The starting design is an 89-residue minibinder set against an AMMECR1 domain-containing protein from Aeromonadaceae, possibly a single domain of it.

Target: MQLLPSIELNERRLMLSLARQAIQSHWTPDASAPVTLMNGDLRLGCFVTLHKNGDLRGCIGTLEQDMPLQQAIPYFARAAAFQDPRFPPLSARELPDCILSISLLSEREPLPAATREELLAALIPFTDGLWLSDGYHRSTFLPAVWRQLPDKNDFLHHLLLKGGWSSSGWPSQMKAWRYHSLEFSEPDGELAPEE

Starting design: MDKDFRVFRFKNRQELLNKVKELLFGPDLSDDAAEKTVKELFGLDGDGTYKLAVRMISEFVAEVKVVQEIDGEVKERTRKLIISPREPR

Folding the sequences together gives this model.
Amino acid sequence: MQLLPSIELNERRLMLSLARQAIQSHWTPDASAPVTLMNGDLRLGCFVTLHKNGDLRGCIGTLEQDMPLQQAIPYFARAAAFQDPRFPPLSARELPDCILSISLLSEREPLPAATREELLAALIPFTDGLWLSDGYHRSTFLPAVWRQLPDKNDFLHHLLLKGGWSSSGWPSQMKAWRYHSLEFSEPDGELAPEE
Amino acid sequence: MDKDFRVFRFKNRQELLNKVKELLFGPDLSDDAAEKTVKELFGLDGDGTYKLAVRMISEFVAEVKVVQEIDGEVKERTRKLIISPREPR
């Protein structure tokens, strides 16, 4: 199991403030002093999520560890608010109704994937995020998706469909990885319950 | 009393596939893979006009309706799909 670095409550609050400031600056560019993270040089995969009145309003991020969090968090916050194709760009009136969350992601760890059955056996529900690739297509589900799809057969089936893999056959070049997330949300930087 | 569906209309199946990739699967999905997935999920094929209606009904679940019209014949399919976070383009 890959470990995430410990992120203290104050740092989680700074990360959320940085994300919110980045979105607000779209309309009011110089309204707030810059937020500087204590650990802004960390390079972790991250996703920024907006919920509006309890419903998903946007979520953009990456599993790649090639951007410092000081840059990644505002970038993905703006992308989630304004560039998620599933939603219209966020309006200023919507932002007060939104709750921001950040997911920080561990390094990926290989899983056996020579067969569907081998992967299913290794997968741990409510714990593993799952990344699949055959060299052409790729897809991922964050650990939080287990809340919607608690059965691992369903979890894998839907992830395959999302990646463009049909119900027939298993690609000979399929590779799989597990990863884990640390998720925290406004207003207080509270950690999401795992499982 | 339908609420909060975003509705898209298309003159052909390729436009539907492009929007489905953009909204539901990812823009890098090949046309062949998108075609197979739409056919498997909705059981619809053929050229015609299409309507796609989408709403988020929970944190990661979208309700998706596809309406196909070919020569006056209308078919409608509704599915619930899991929509995960996006990576940037």

All structures and binding effects described here are computed predictions, not measurements.

The binder's C-terminal tail lies along a target strand, its Arg86 forming backbone hydrogen bonds with target Cys59 and Gly61. Binder Pro85 rests on target Phe47, Cys59 and Leu142, and binder Pro88 on target Ile60, Tyr75 and Phe76. In a separate binder loop, Met56 meets target Leu56 and Phe87, while Phe60 covers the target helix around Val145. The binder's helices reach target Pro85, His137 and Ser167.

## Mutant 1

L23M + P88I: predicted binding improves over the starting design. In the tail, Ile88 keeps proline's contact with target Ile60 and Phe76, leaves Tyr75, and adds backbone hydrogen bonds to target Gly61 and Thr62. Unlike proline, isoleucine has a backbone NH to donate, which may explain the gain. Its effect cannot be separated from that of Met23, in the first helix, which stays on target Arg86 but leaves target Pro85. This mutant becomes the reference, the best design so far and the base for further replacements.

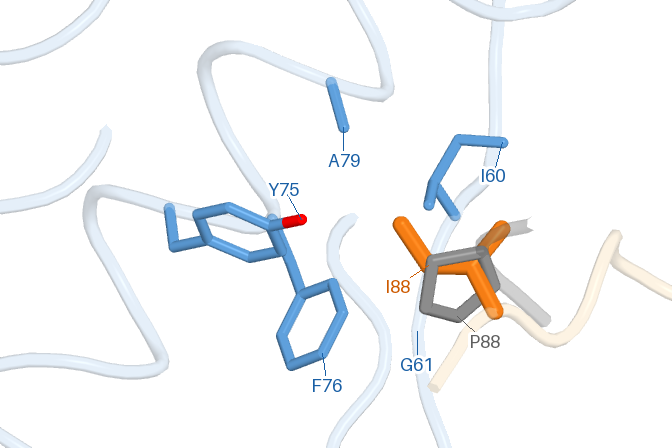
P88I beside target Ile60, Gly61, Tyr75 and Phe76, with the old side chain gray, the new one orange and target residues blue. Here and below, any dashes link polar atoms that lie close in one sampled model; some don't hold up in repeat predictions, and the text doesn't count them.

## Mutant 2

The model suggests that P85M + R86L leaves affinity about where it was. Binder Met85 occupies proline's hydrophobic site and also reaches target Thr140. Binder Leu86 keeps the backbone bond to target Gly61 but not to Cys59, and binder Ser84 loses its bond to target Thr140. Extra packing may offset the lost hydrogen bonds. The reference stands.

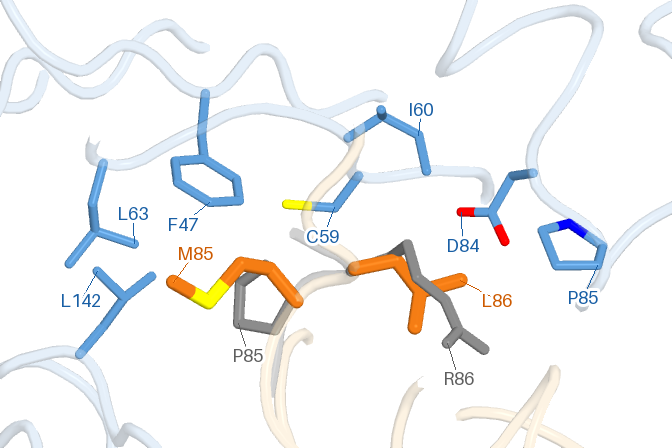
P85M + R86L among target Phe47, Cys59, Ile60, Pro85 and Leu142.

## Mutant 3

Put simply, E40F + E87F is expected to make the binder stick far less tightly. In the reference, Glu40 of the second helix hydrogen-bonds to target Ser167, and Glu87 of the tail to the backbone of target Leu63. Phenylalanine side chains can make neither bond, a plausible cause, though the mutant cannot be placed reliably on the target. Both replacements are dropped.

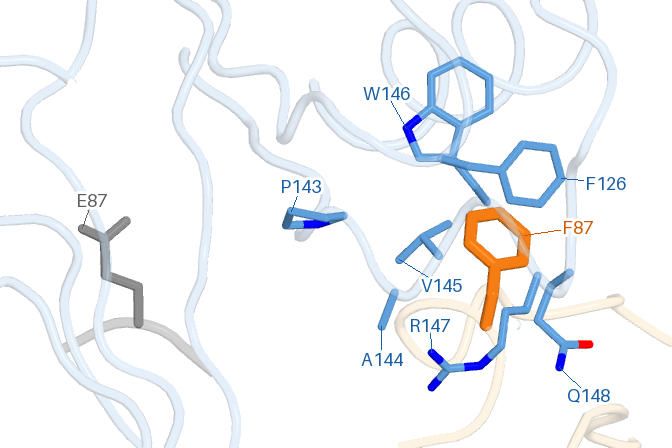
E87F laid onto the earlier design's pose, with target Phe126 and Pro143 through Gln148 drawn.

## Mutant 4

Against the reference, F25D + V61N likely loses on predicted binding. The binder's loop residue Phe25 lies against target Lys162, and Val61, on its third strand, against target Gln148. Small polar side chains may fail to replace that packing, but the mutant's pose is too uncertain to tell. Neither is kept.

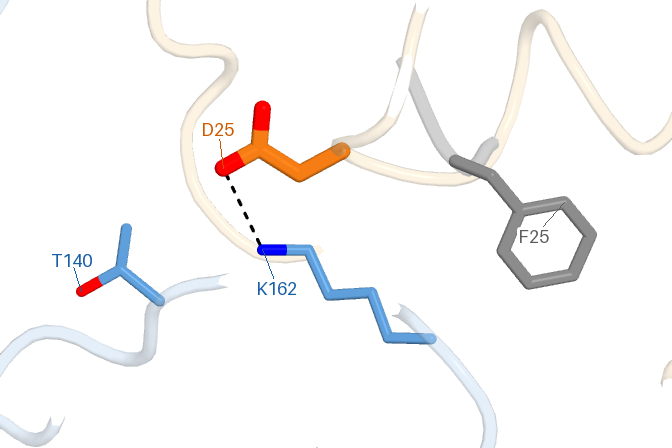
F25D near target Thr140 and Lys162.

## Mutant 5

E22Q + T37V, compared with the reference, is predicted to reduce affinity. Gln22, in the binder's first helix, touches target Pro85 as glutamate does. Val37, in the second, sits more fully on target Gly164 than threonine, while binder Ser30 loses its hydrogen bond to target His137. That loss may contribute, but the contacts give no clear explanation. The pair is discarded.

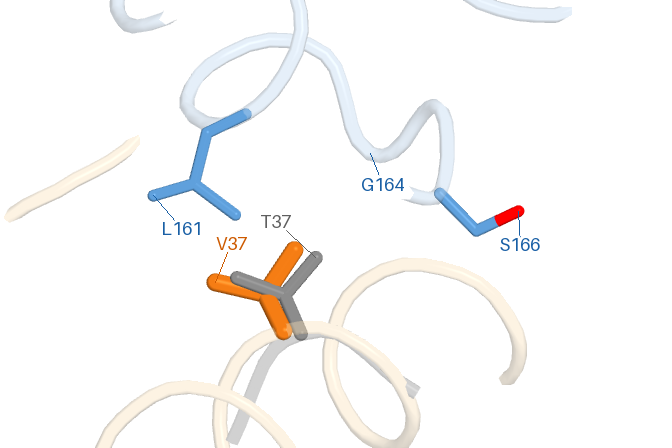
T37V near target Leu161, Gly164 and Ser166.

## Mutant 6

D2E: computed binding holds roughly steady versus the reference. Neither acid, near the binder's N-terminus, makes lasting contact with the target, so a tie is unsurprising. A new contact between binder Glu40 and target Ser166 brings no evident benefit, and Asp2 stays.

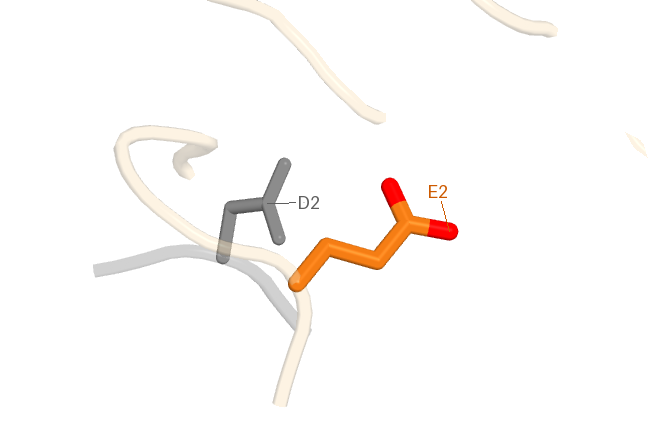
D2E, with no target residue close enough to draw.

## Mutant 7

The model suggests that E87Y leaves affinity lower than before. Binder Glu87 lies on target Thr62 and bonds to the backbone of target Leu63, at the price of sitting near the acidic target Glu64. Tyrosine removes the like charge yet yields no trustworthy pose. Together with mutant 3, this suggests that a bulky ring fits poorly here. Glu87 is retained.

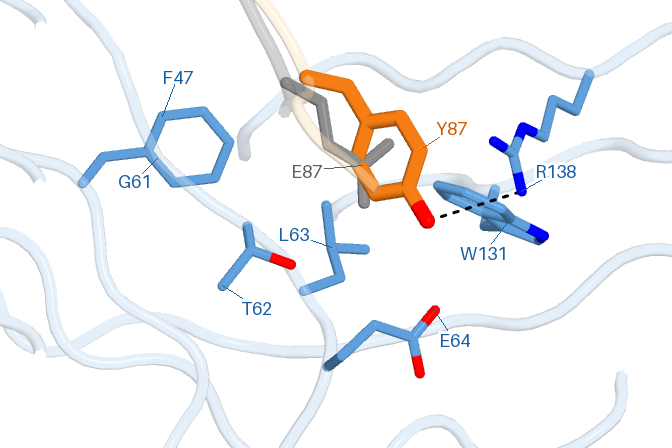
E87Y among target Phe47, Thr62, Leu63, Glu64 and Arg138.

## Mutant 8

D32E + M56F makes the modelled binder stick more tightly. Phe56 keeps methionine's contacts with target Leu56 and Phe87, extends to target Arg86, and pairs its backbone with that of Leu56. The ring probably covers this patch better. Position 32, in the binder's second helix, has no persistent target contact before or after, so Phe56 is the likelier contributor, although it is not tested alone. Both enter the reference.

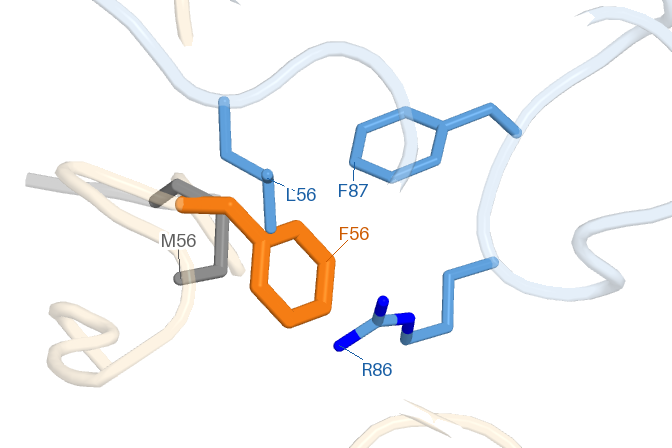
M56F against target Leu56, Arg86 and Phe87.

## Mutant 9

Against the reference, A33I + V61L likely ties on predicted binding. Ile33, in the binder's second helix, keeps alanine's contact with target Gly164 but not His137, and binder Leu61 meets target Gln148 as valine does. Binder Ser30 loses its bond to target His137, while binder Arg55 gains a salt bridge to target Asp55, perhaps an even trade. The reference is unchanged.

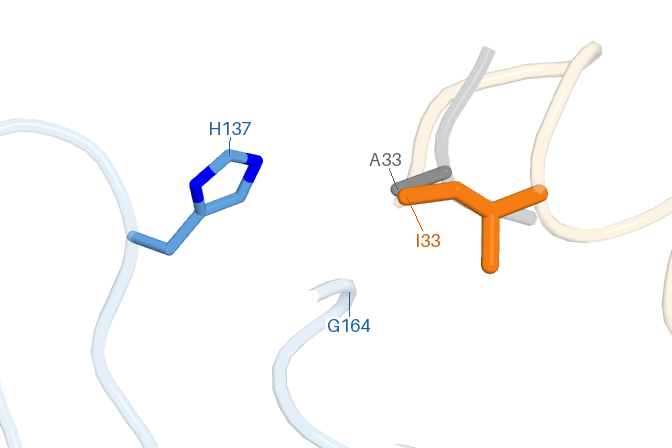
A33I beside target His137 and Gly164.

## Mutant 10

G26E + I88E is predicted to enhance affinity relative to the reference. Where the binder's loop residue Gly26 has no stable contact, Glu26 hydrogen-bonds to target Ser139 and forms a salt bridge with target Lys162. Binder Glu88 gives up isoleucine's contact with target Ile60 but keeps the Gly61 backbone bond, stays against Tyr75 and Phe76, and adds a hydrogen bond to Tyr75. Each acid finds a polar partner, so either could account for the gain. Both are carried forward.

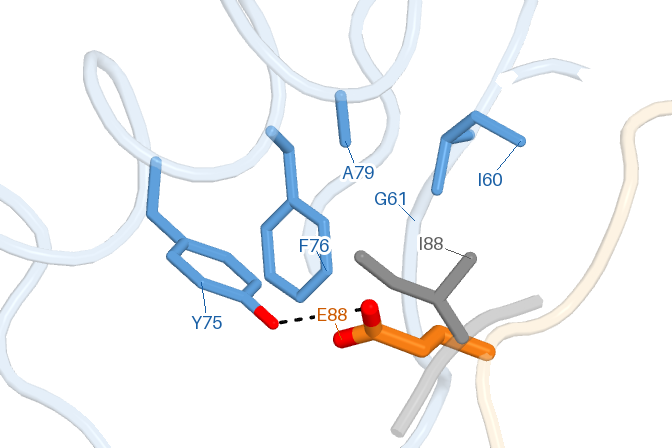
I88E beside target Ile60, Gly61, Tyr75 and Phe76.

## Mutant 11

I57P: modelled binding improves over the reference. Isoleucine only grazes target Asp55, and proline only brushes target Gly54 through Leu56. Its neighbours gain more: binder Arg55 forms a salt bridge with target Asp55, and binder Phe56 recovers its backbone bond to target Leu56. Proline restricts the backbone and may hold this loop in a suitable shape. It joins the reference.

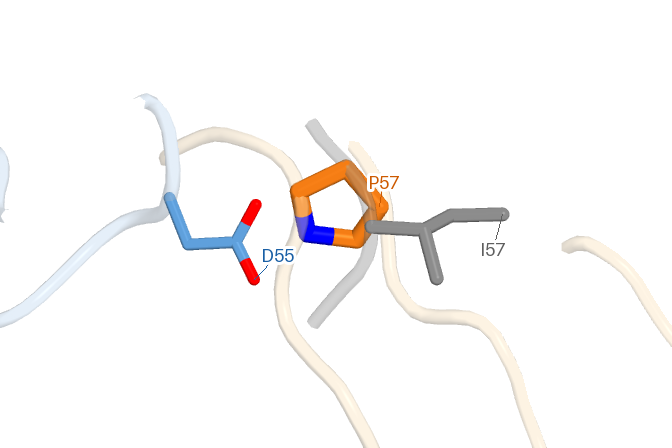
I57P near target Asp55.

## Mutant 12

The model suggests that E26F + R89E leaves affinity far lower than before. Binder Phe26 loses glutamate's links to target Ser139 and Lys162 and scarcely engages the surface, while nearby binder Leu29 and Ser30 let go of target His137. At the tail's tip, Glu89 exchanges arginine's salt bridge with target Asp66 for one with target Arg138. Lost polar anchoring, charge reversal near target Glu64 and Asp66, or both could be responsible. Neither replacement is kept.

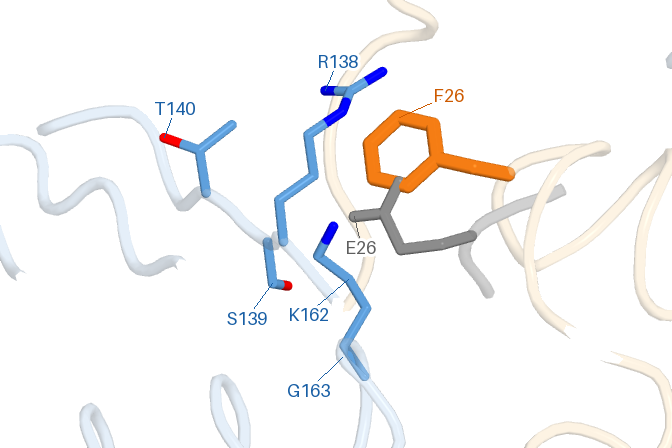
E26F near target Arg138, Ser139 and Lys162.

## Mutant 13

In short, P57A + P85N is expected to loosen the binder's grip. Ala57 only skims target Asp55, and binder Arg55 loses its salt bridge there, consistent with a more flexible loop. Binder Asn85 gains a backbone hydrogen bond to target Lys162, but leaves target Cys59 and puts a polar amide against the hydrophobic Phe47 and Leu142. Either change could be costly, and both prolines stay.

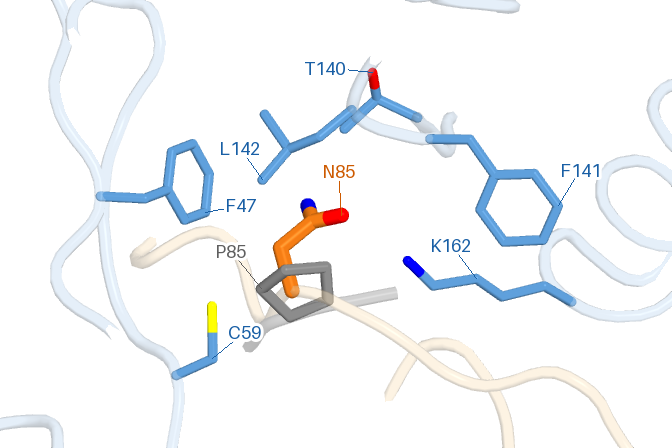
P85N among target Phe47, Cys59, Leu142 and Lys162.

## Mutant 14

R6L + I83L likely loses to the reference on computed binding. Arg6, on the binder's first strand, bonds to the backbone of target Arg86 and lies across target Phe87 and Pro88; the shorter, nonpolar leucine does neither. Tail position 83 makes only glancing contact either way, though binder Ser84 next door loses its bond to target Lys162. Losing the arginine seems the more direct cause, but it is not isolated. The pair is dropped.

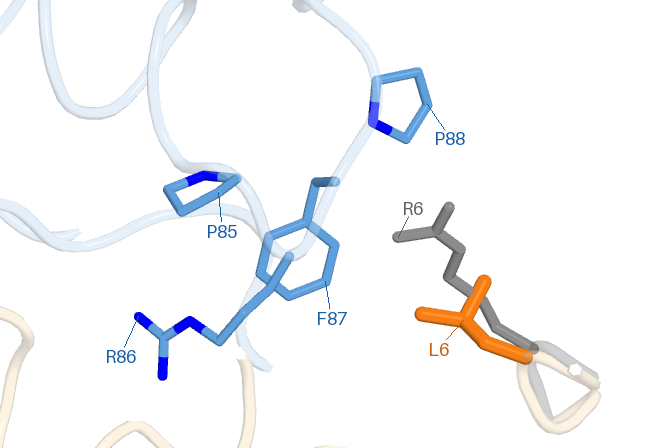
R6L beside target Pro85, Arg86, Phe87 and Pro88.

## Mutant 15

E26Y, compared with the reference, is predicted to roughly preserve affinity. Tyr26 gives up glutamate's salt bridge but lies along target Arg138, Ser139 and Lys162, hydrogen-bonding to that lysine and to the backbone of target Thr140. A ring is therefore tolerated here, which suggests that mutant 12 suffers from the missing hydroxyl, from R89E, or from both. Glu26 stays.

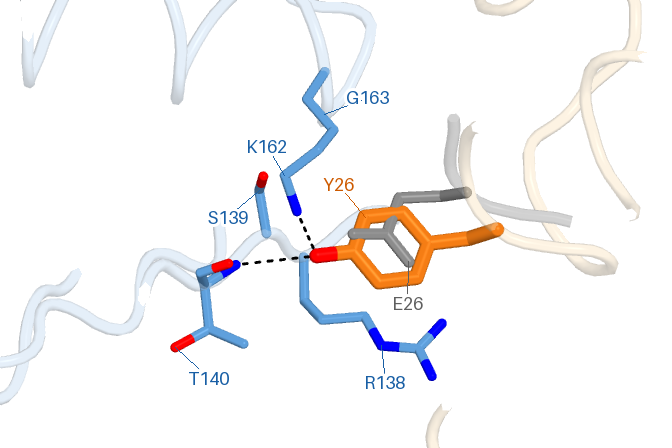
E26Y near target Arg138, Ser139, Thr140 and Lys162.

## The resulting design

The best design is mutant 11, carrying L23M + G26E + D32E + M56F + I57P + P88E. It is predicted to bind far better than the start, with a confidently modelled interface.

Final design: MDKDFRVFRFKNRQELLNKVKEMLFEPDLSDEAAEKTVKELFGLDGDGTYKLAVRFPSEFVAEVKVVQEIDGEVKERTRKLIISPREER

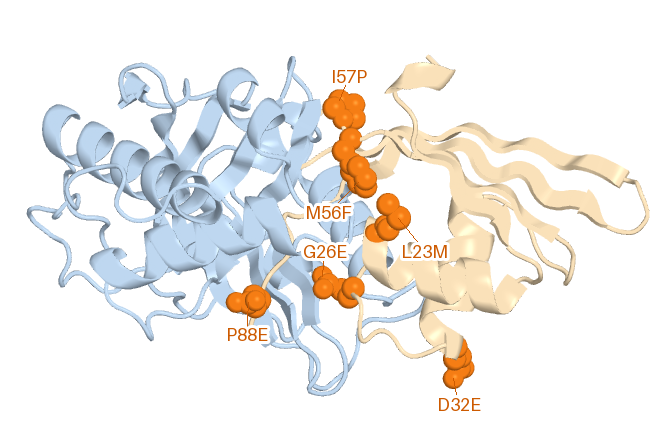
The whole final complex, with the target pale blue, the binder pale orange and side chains that differ from the start as orange spheres.

## What the target wants

The predictions favor a tail whose backbone pairs with target Cys59 and Gly61, through binder positions 86 and 88. Position 88 appears to benefit from a free backbone NH and a side chain that reaches target Tyr75 and Phe76, as isoleucine and glutamate can. Binder position 85 suits a nonpolar residue against target Phe47 and Leu142, while binder Glu87 and Arg89 complement the charges of target Arg138 and Asp66.

Beyond the tail, the favored binder has an aromatic residue at 56 over target Leu56 and Phe87, followed by proline at 57, the only gain traced to a single replacement. It keeps Arg6 on the target loop around Phe87, and offers target Lys162 a polar partner from position 26, either glutamate or tyrosine.

The predictions argue against aromatic rings at binder position 87. With less certainty, since each comes paired with another replacement, they also disfavor leucine at 6, small polar residues at 25, 61 and 85, phenylalanine at 26 or 40, and an acid at 89.